# Designing a minibinder against a VOC domain-containing protein

The surface that the binder covers is a stretch of beta strands and neighbouring loops on a VOC domain-containing protein from Methanobacteriaceae. It mixes aromatic, aliphatic and polar side chains. All structures and binding outcomes here come from computation, and none from measurement.

The target sequence is: MKIKYNTMIVKNMDESLKFYTETLDFEIDSQYDLPQAKIILLKGEGDAMIELIQNKVHETGLYSIGMDVEDMNAEVEKLKSRGIEFVMEPVDINAGSMALFKDPNGVNIVLVKHS

The starting binder, a helical miniprotein of 76 residues, is: GLEEVIELIRELAEESGDEEAADYIIEFLEENEDKVEVIESFIKAAKKKKNKNALKIIRFAIKNGIDLSFFYPEFR

Here is the predicted structure of the unmutated complex.
């Protein structure tokens, strides 16, 4: 699997955007304004993205790590055989399929298969 | 509002056939009106992308206490 999304909860979106875009030269890939959250995807060099989420619910810091997988069913079977209990077993989404479990620290591990 | 989001949910249910998921979500929203705006936004994004599984995903998130903002990159 390949790391694709590094999702962080931020306190102040404008301050974080300034840091990533002006200090680190990241570019905005996409943004979503929701009633309870602002979400911005940033891209730098390479395929992995930084995802910033500002909401009123979660503490700041690392929220999730998204992983690209080539074979969702094979990866899920392997992880289950190793003792992983999925919070969300694979579901179809517009971009392909997605599954979720927790690491030992409570970080959300998201498996994504792009179609 | 609540009436508008219920109408959108019923439209999705007609398109996907997921009437049980629709009923579950509507009952949840009638008891949790503070969630109406976020669910409405998710439904609108899912309709734009023609995601046939939107209702099942919303029901799953509700049942498991998963924040719907978690799914938005997958629906763009």
């Amino acid at each position: 699997m390949k790391i694709k999304y590094n999702t962080m909860i931020v306190k102040n979106m404008d301050e974080s955007l300034k840091f990533y875009t002006e200090t680190l030269d990241f570019e905005i890939d996409s943004q979503y304004d929701l009633p309870q959250a602002k979400i911005i995807l940033l891209k730098g060099e390479g395929d992995a993205m930084i995802e910033l989420i500002q909401n009123k619910v979660h503490e700041t810091g690392l929220y999730s790590i998204g992983m690209d997988v080539e074979d969702m069913n094979a990866e899920v079977e392997k992880l289950k055989s190793r003792g992983i209990e999925f919070v969300m077993e694979p579901v179809d989404i517009n971009a392909g399929s997605m599954a979720l479990f927790k690491d030992p620290n409570g970080v959300n591990i998201v498996l994504v298969k792009h179609s | 509002g609540l009436e508008e989001v219920i109408e959108l949910i019923r439209e999705l249910a007609e398109e996907s056939g997921d009437e049980e998921a629709a009923d579950y979500i509507i009952e949840f929203l009638e008891e949790n009106e503070d969630k109406v705006e976020v669910i409405e936004s998710f439904i609108k994004a899912a309709k734009k992308k023609k995601n046939k599984n939107a209702l099942k995903i919303i029901r799953f998130a509700i049942k498991n206490g998963i924040d719907l903002s978690f799914f938005y990159p997958e629906f763009r």

Mutations are always in the binder. Each mutant is built on, and compared with, the baseline, meaning the best design so far. The first baseline is the starting binder, which has no reliably modelled position on the target.

1. Is the mutant with Phe60Arg, Phe71Met, Glu74Ile and Arg76Ser predicted to bind the target more strongly? No, it appears comparable, and the baseline stays. The mutations fall in helix 4 (position 60), helix 5 (71 and 74) and the tail (76). Neither design docks convincingly, so the tie says little about what these positions need.

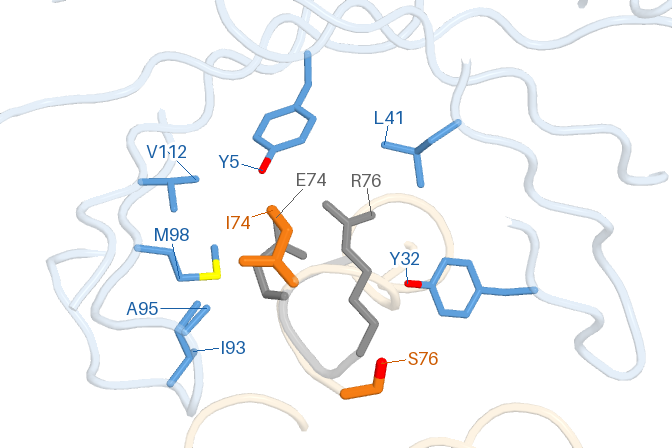
Arg76Ser and Glu74Ile are shown with target residues including Tyr5, Tyr32 and Met98, with old side chains gray, new ones orange and the target's residues blue. The close-ups each come from a single predicted structure, whose polar contacts are dashed; the discussion ignores those that don't recur across predictions.

2. Would Phe60Ile alone count as an affinity-maturing change? Yes, predicted affinity rises, and this mutant becomes the baseline. The binder now takes up a defined position, with Ile60 of helix 4 resting against the target's Met88. A compact, branched hydrophobic side chain may fit here more easily than a broad ring, though there are no earlier contacts to compare.

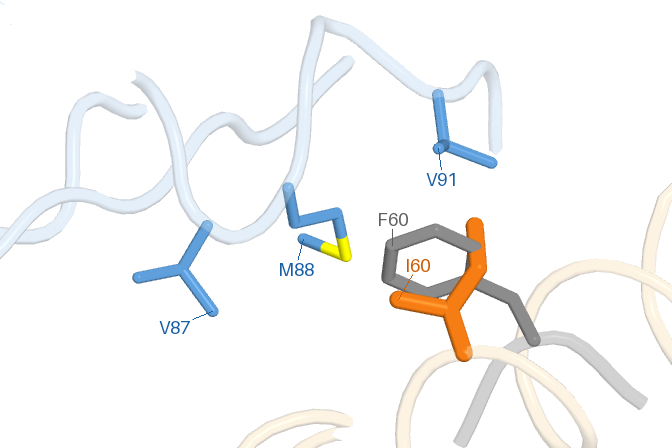
Phe60Ile is shown with the target's Val87, Met88 and Val91.

3. If the Ile66Trp mutant were built, would it beat the baseline at binding? Probably not; it is predicted to fall short, and is dropped. Ile66, in the loop before helix 5, nestles against the target's Val87 and Leu100. With tryptophan there, the binder can no longer be placed reliably, suggesting that the large ring suits this spot poorly.

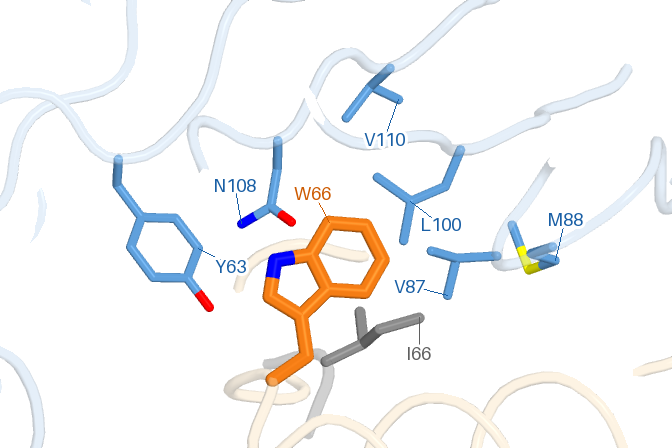
Ile66Trp is shown with target residues including Val87, Met88 and Leu100.

4. How does Phe70Ile affect the thermodynamic favourability of binding? It goes up in the prediction, and the mutation is kept. Both side chains at this helix 5 position touch the target's Tyr63 and Ser64, so the contact changes lie elsewhere. The binder's Asn51 gains a hydrogen bond to the backbone of target Asn94, its Ile60 reaches target Val87, and its Asp67 settles against target Tyr63. The smaller side chain may let the whole binder seat more closely.

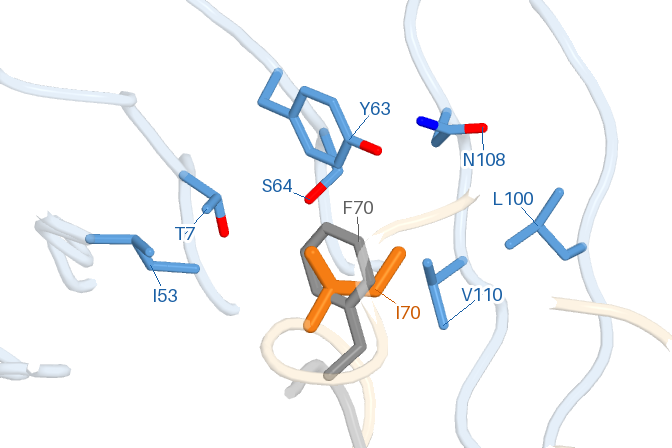
Phe70Ile is shown with target residues including Tyr63, Ser64 and Leu100.

5. Were the binder to carry Ser41Phe, Asn51Trp, Asn53Ile and Asp67Phe, how would it fare? It is predicted to bind far worse than the baseline, and is discarded. Phe41 in helix 3 adds contact with the target's Leu34. However, the binder's loop positions 51, 53 and 67 lose their side-chain hydrogen bonds, to the backbones of target Asn94 and Asp92 and to target Asn55, respectively. Several hydrophobic contacts elsewhere also disappear. Trading polar anchors for greasy bulk plausibly explains the fall, though no one mutation can be blamed.

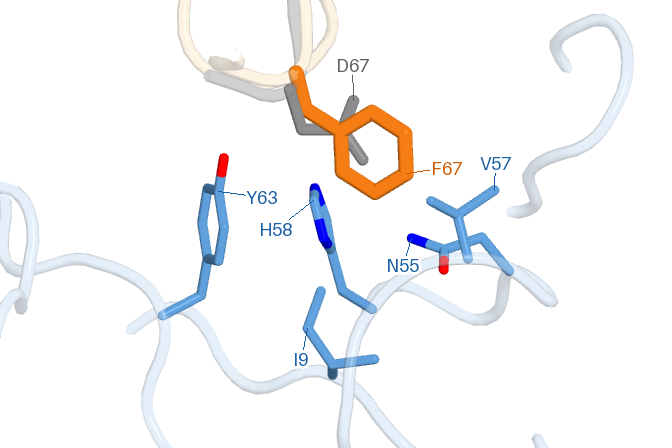
Asp67Phe is shown with target residues including Asn55, His58 and Tyr63.

6. Is the Arg76His mutant predicted to bind more strongly? No, it looks about the same, so the baseline is unchanged. Arginine and histidine at the binder's last position both lie against the target's Tyr32. Each has a flat group that can rest on an aromatic ring, which may make them interchangeable here.

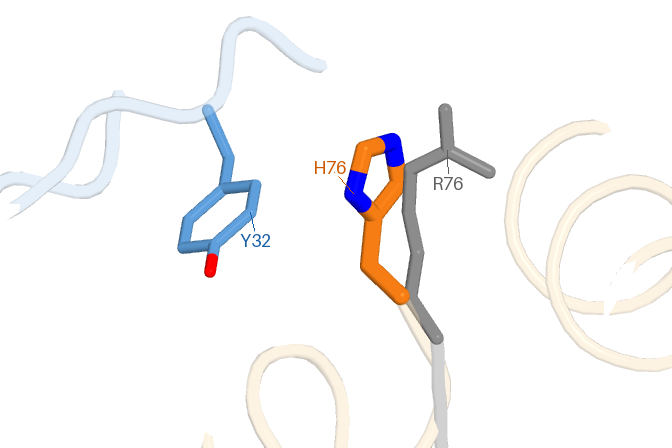
Arg76His is shown with the target's Tyr32.

7. Would Asn53Thr, Lys56Ile, Phe71Lys and Pro73Asp together mature affinity? No, they erode predicted affinity severely and are dropped. In the baseline, the binder's Asn53 and Lys56 lie on target Val91, its Phe71 on target Met88, Met98 and Leu100, and its Pro73 on target Tyr32 and Leu41. The mutant has no dependable binding position. Putting charged lysine into the hydrophobic site of Phe71 is a likely cause, but the other mutations may contribute.

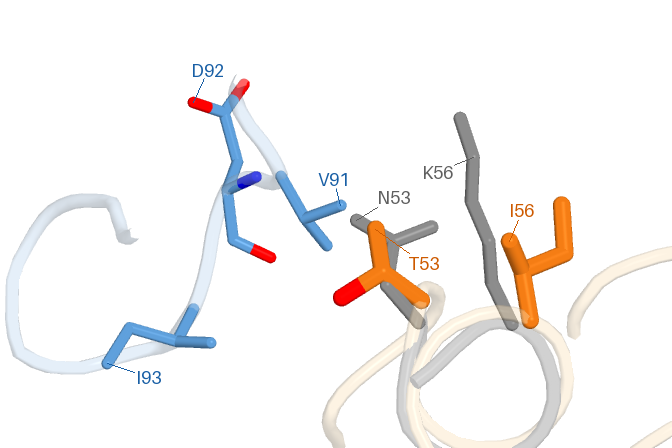
Asn53Thr and Lys56Ile are shown with the target's Val91, Asp92 and Ile93, with the mutant laid onto the earlier design's pose.

8. Would a binder built with Asn51Asp outdo the baseline? Probably not; the two are predicted to be even, and asparagine stays. Either loop residue touches the target's Ile93 and Asn94 and hydrogen-bonds to the Asn94 backbone. Aspartate has nearly the same shape as asparagine and also accepts hydrogen bonds, so this site seems to tolerate the added charge.

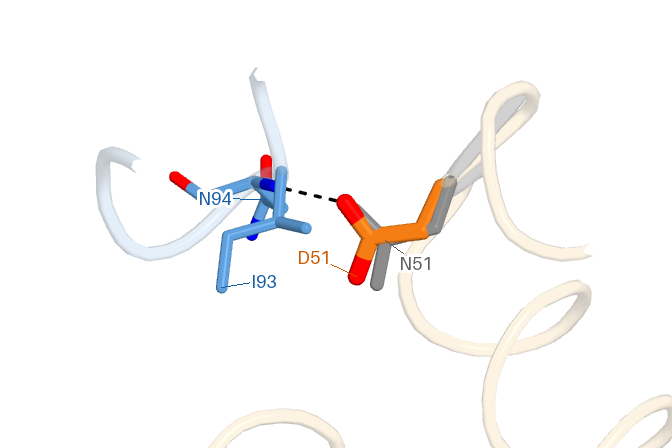
Asn51Asp is shown with the target's Ile93 and Asn94.

9. What do Asp34Lys, Glu74Ile, Phe75Tyr and Arg76Lys do to the favourability of binding? In the prediction it is essentially unaffected, and none is kept. The binder's Glu74 has a salt bridge to target Lys4 and hydrogen bonds to target Tyr5 and His114, whereas Ile74 simply touches target Ile93. Binder position 75 moves from target Ile93 to Leu34, position 34 loses its backbone hydrogen bond to target Gln36, and Lys76 stays on target Tyr32. The binder appears to shift, and new contacts, such as its Asn51 bonding to the backbone of target Asp92, may offset the losses.

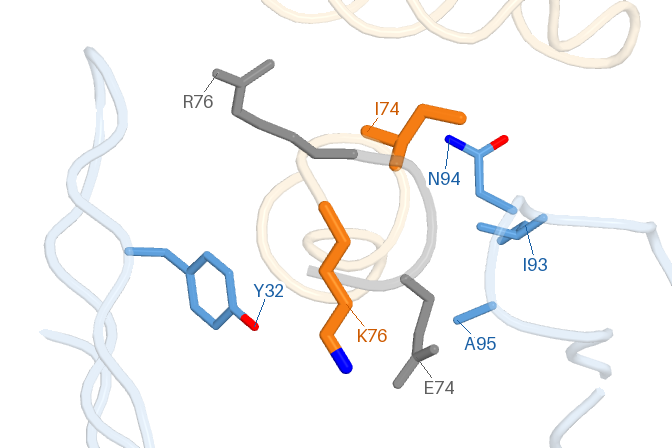
Glu74Ile and Arg76Lys are shown with the target's Tyr32, Ile93, Asn94 and Ala95, with the old binder laid onto the new pose.

10. How would a binder with Lys35Glu, Val38Leu, Phe75Leu and Arg76His fare against the target? It is expected to bind better than the baseline, and all four mutations are carried forward. In helix 3, Val38 only grazes the target's Pro35, while the longer Leu38 reaches target Leu34. Leu75 keeps the contact with target Ile93 and adds Met98. Glu35 makes no lasting contact, and His76, neutral on its own earlier, remains on target Tyr32. Better hydrophobic fit from the leucines is a reasonable inference, though neither is tested alone.

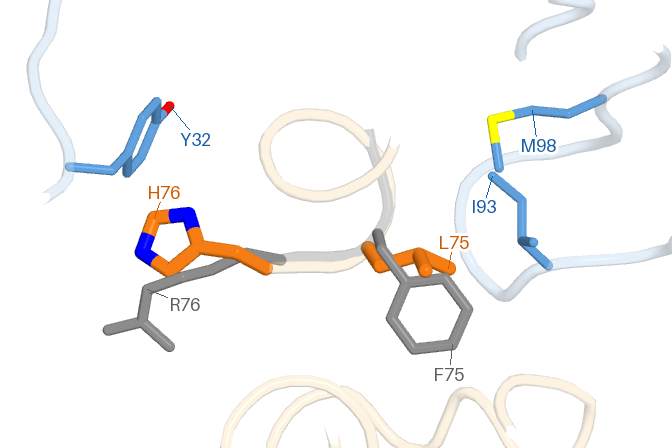
Phe75Leu and Arg76His are shown with the target's Tyr32, Ile93 and Met98.

11. Is the mutant with Val36Gln, Ser41Arg and Pro73Lys predicted to bind more strongly? Yes, it appears to, and it becomes the baseline. Pro73 in helix 5 touches the target's Tyr32 and Leu41; Lys73 runs along target Tyr5 and Leu41 and forms a salt bridge with target Glu51. Binder position 41 trades contact with target Pro35 for a hydrogen bond to the backbone of target Asp33, while position 36 stays out of steady contact. The new polar links may outweigh the losses, which include the salt bridge from the binder's Glu74 to target Lys4, but the credit belongs to the set.

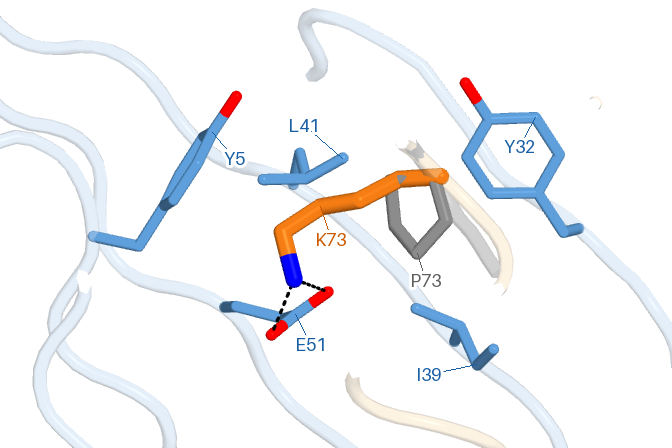
Pro73Lys is shown with the target's Tyr5, Tyr32, Ile39, Leu41 and Glu51.

12. Does Asp67Ser qualify as affinity maturation? No, predicted affinity declines, and aspartate is retained. Serine preserves this loop position's packing and backbone hydrogen bond with the target's Tyr63, but loses the hydrogen bond to target Asn55 and the contact with target His58. The binder's Asn51 also lets go of target Asn94. Since phenylalanine at 67 likewise loses the Asn55 bond, aspartate's reach and hydrogen-bonding ability both seem to matter.

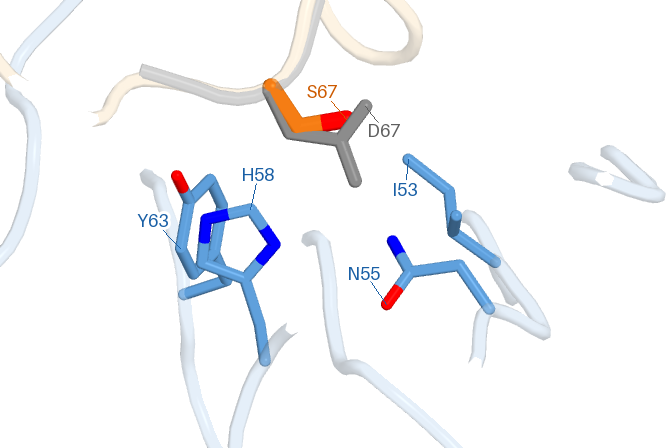
Asp67Ser is shown with the target's Ile53, Asn55, His58 and Tyr63.

13. If built, would a mutant with Ile66Gln, Lys73Met, Glu74Phe and His76Phe surpass the baseline? Probably not; it is predicted to fall far short, and is set aside. No trustworthy binding position remains. The mutations replace the binder residues that touch target Leu100 and Tyr32, pair with target Glu51, and hydrogen-bond to target Tyr5 and His114. Changing so many anchors at once may be too much, and their separate costs are unknown.

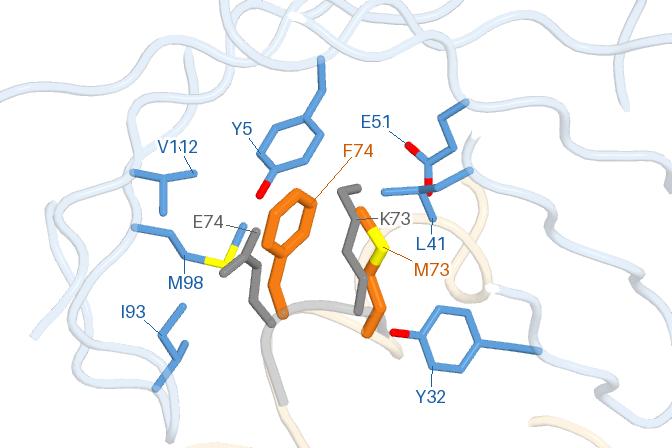
Glu74Phe and Lys73Met are shown with target residues including Tyr5, Leu41, Glu51 and Met98.

14. How is the favourability of binding affected by Phe71Leu? It goes down sharply in the prediction, so phenylalanine stays. From helix 5, Phe71 spans the target's Met88, Met98 and Leu100, whereas leucine reaches only Met98. Being hydrophobic is apparently not enough here, and the breadth of the ring seems to count. The earlier tie involving methionine at 71 is uninformative, because neither of those designs docks.

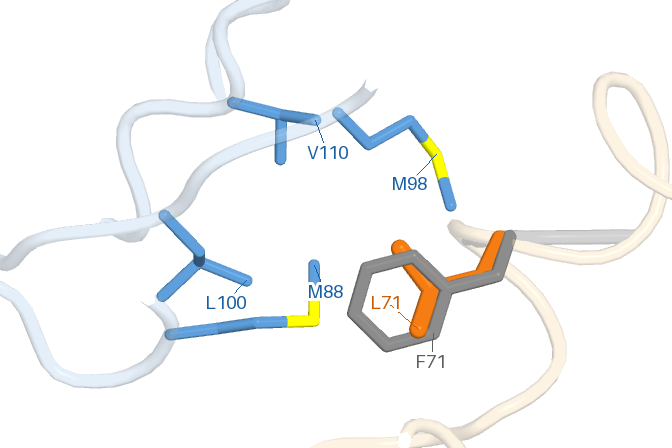
Phe71Leu is shown with the target's Met88, Met98, Leu100 and Val110.

15. Were the binder to carry Glu74Ile alone, how would it compare? Its predicted binding is worse than the baseline's, and the mutation is dropped. Isoleucine keeps this helix 5 position against the target's Met98 and adds Val112, but cannot hydrogen-bond to target Tyr5 and His114. The extra packing does not seem to repay those bonds. The same mutation appears in two earlier ties, but one has no reliable docking and the other has accompanying changes that could mask the cost.

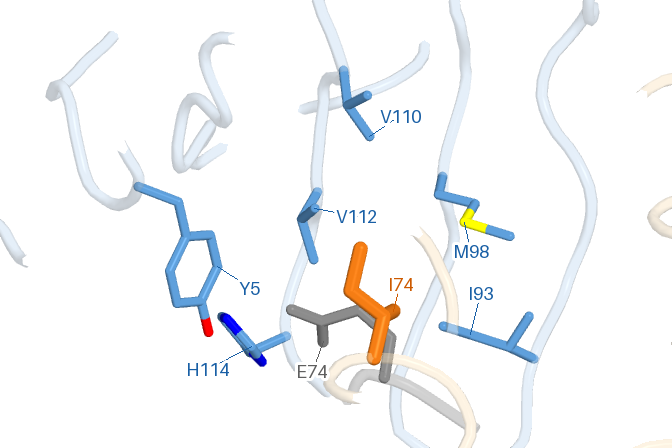
Glu74Ile is shown with target residues including Tyr5, Met98, Val112 and His114.

16. Is the Lys56Ile mutant predicted to bind more strongly? No, it appears to bind more weakly, and the baseline stands. Lys56 in helix 4 lies against the target's Val91, which isoleucine hardly reaches. The binder's Leu38 and Leu75 also lose contact with target Pro35 and Ile93, respectively, although other contacts appear. Lysine's long carbon chain probably supplies packing that the shorter, branched side chain cannot.

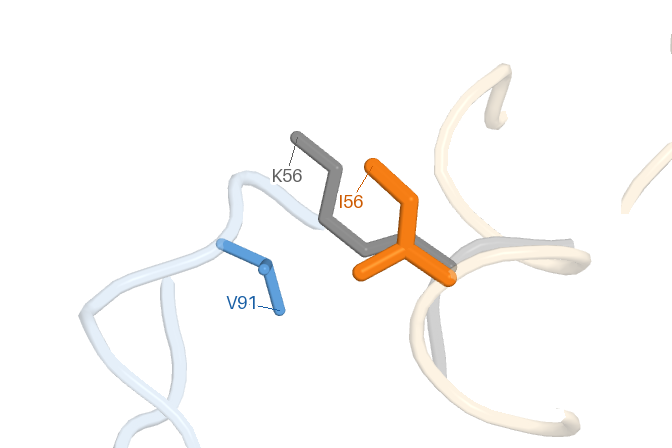
Lys56Ile is shown with the target's Val91.

The best design overall is mutant 11, which has a confidently modelled interface and is predicted to bind far better than the starting binder. It carries Lys35Glu, Val36Gln, Val38Leu, Ser41Arg, Phe60Ile, Phe70Ile, Pro73Lys, Phe75Leu and Arg76His.

Its sequence is: GLEEVIELIRELAEESGDEEAADYIIEFLEENEDEQELIERFIKAAKKKKNKNALKIIRIAIKNGIDLSIFYKELH

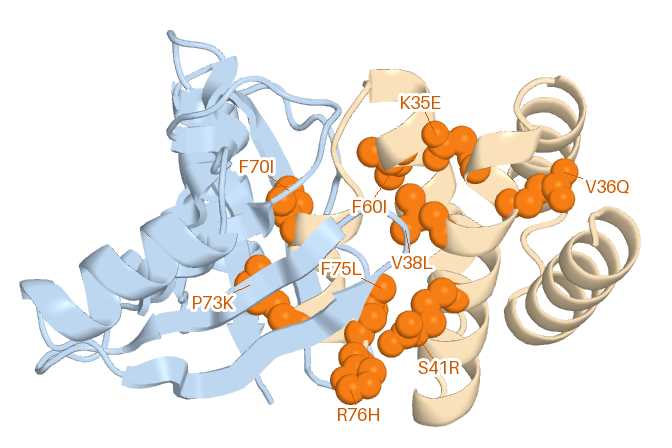
The whole final complex is shown with the target pale blue, the binder pale orange and the side chains that differ from the start as orange spheres.

For this target, the predictions favor hydrophobic side chains of well-matched size, centred on helix 5 and its neighbours. The binder's Phe71 should cover target Met88, Met98 and Leu100. Isoleucine is favored at binder positions 60, 66 and 70, facing target Val87 and Met88, Leu100, and Tyr63, respectively, and a long side chain at 56 reaches target Val91. Leucines at 38 and 75 are also present in the best design, with support only as part of a group.

Around that core, the predictions favor specific polar partners: binder Asp67 for target Asn55, binder Glu74 for target Tyr5 and His114, and asparagine or aspartate at binder position 51 for the backbone of target Asn94. With less direct evidence, they also favor the binder's Asn53 and Arg41 against the target's backbone, and its Lys73 against target Glu51. Position 76 accepts arginine or histidine. The changes to avoid are shrinking Phe71, putting a bulky ring at 66, shortening Lys56 or Asp67, and exchanging hydrogen-bonding side chains for hydrophobic ones.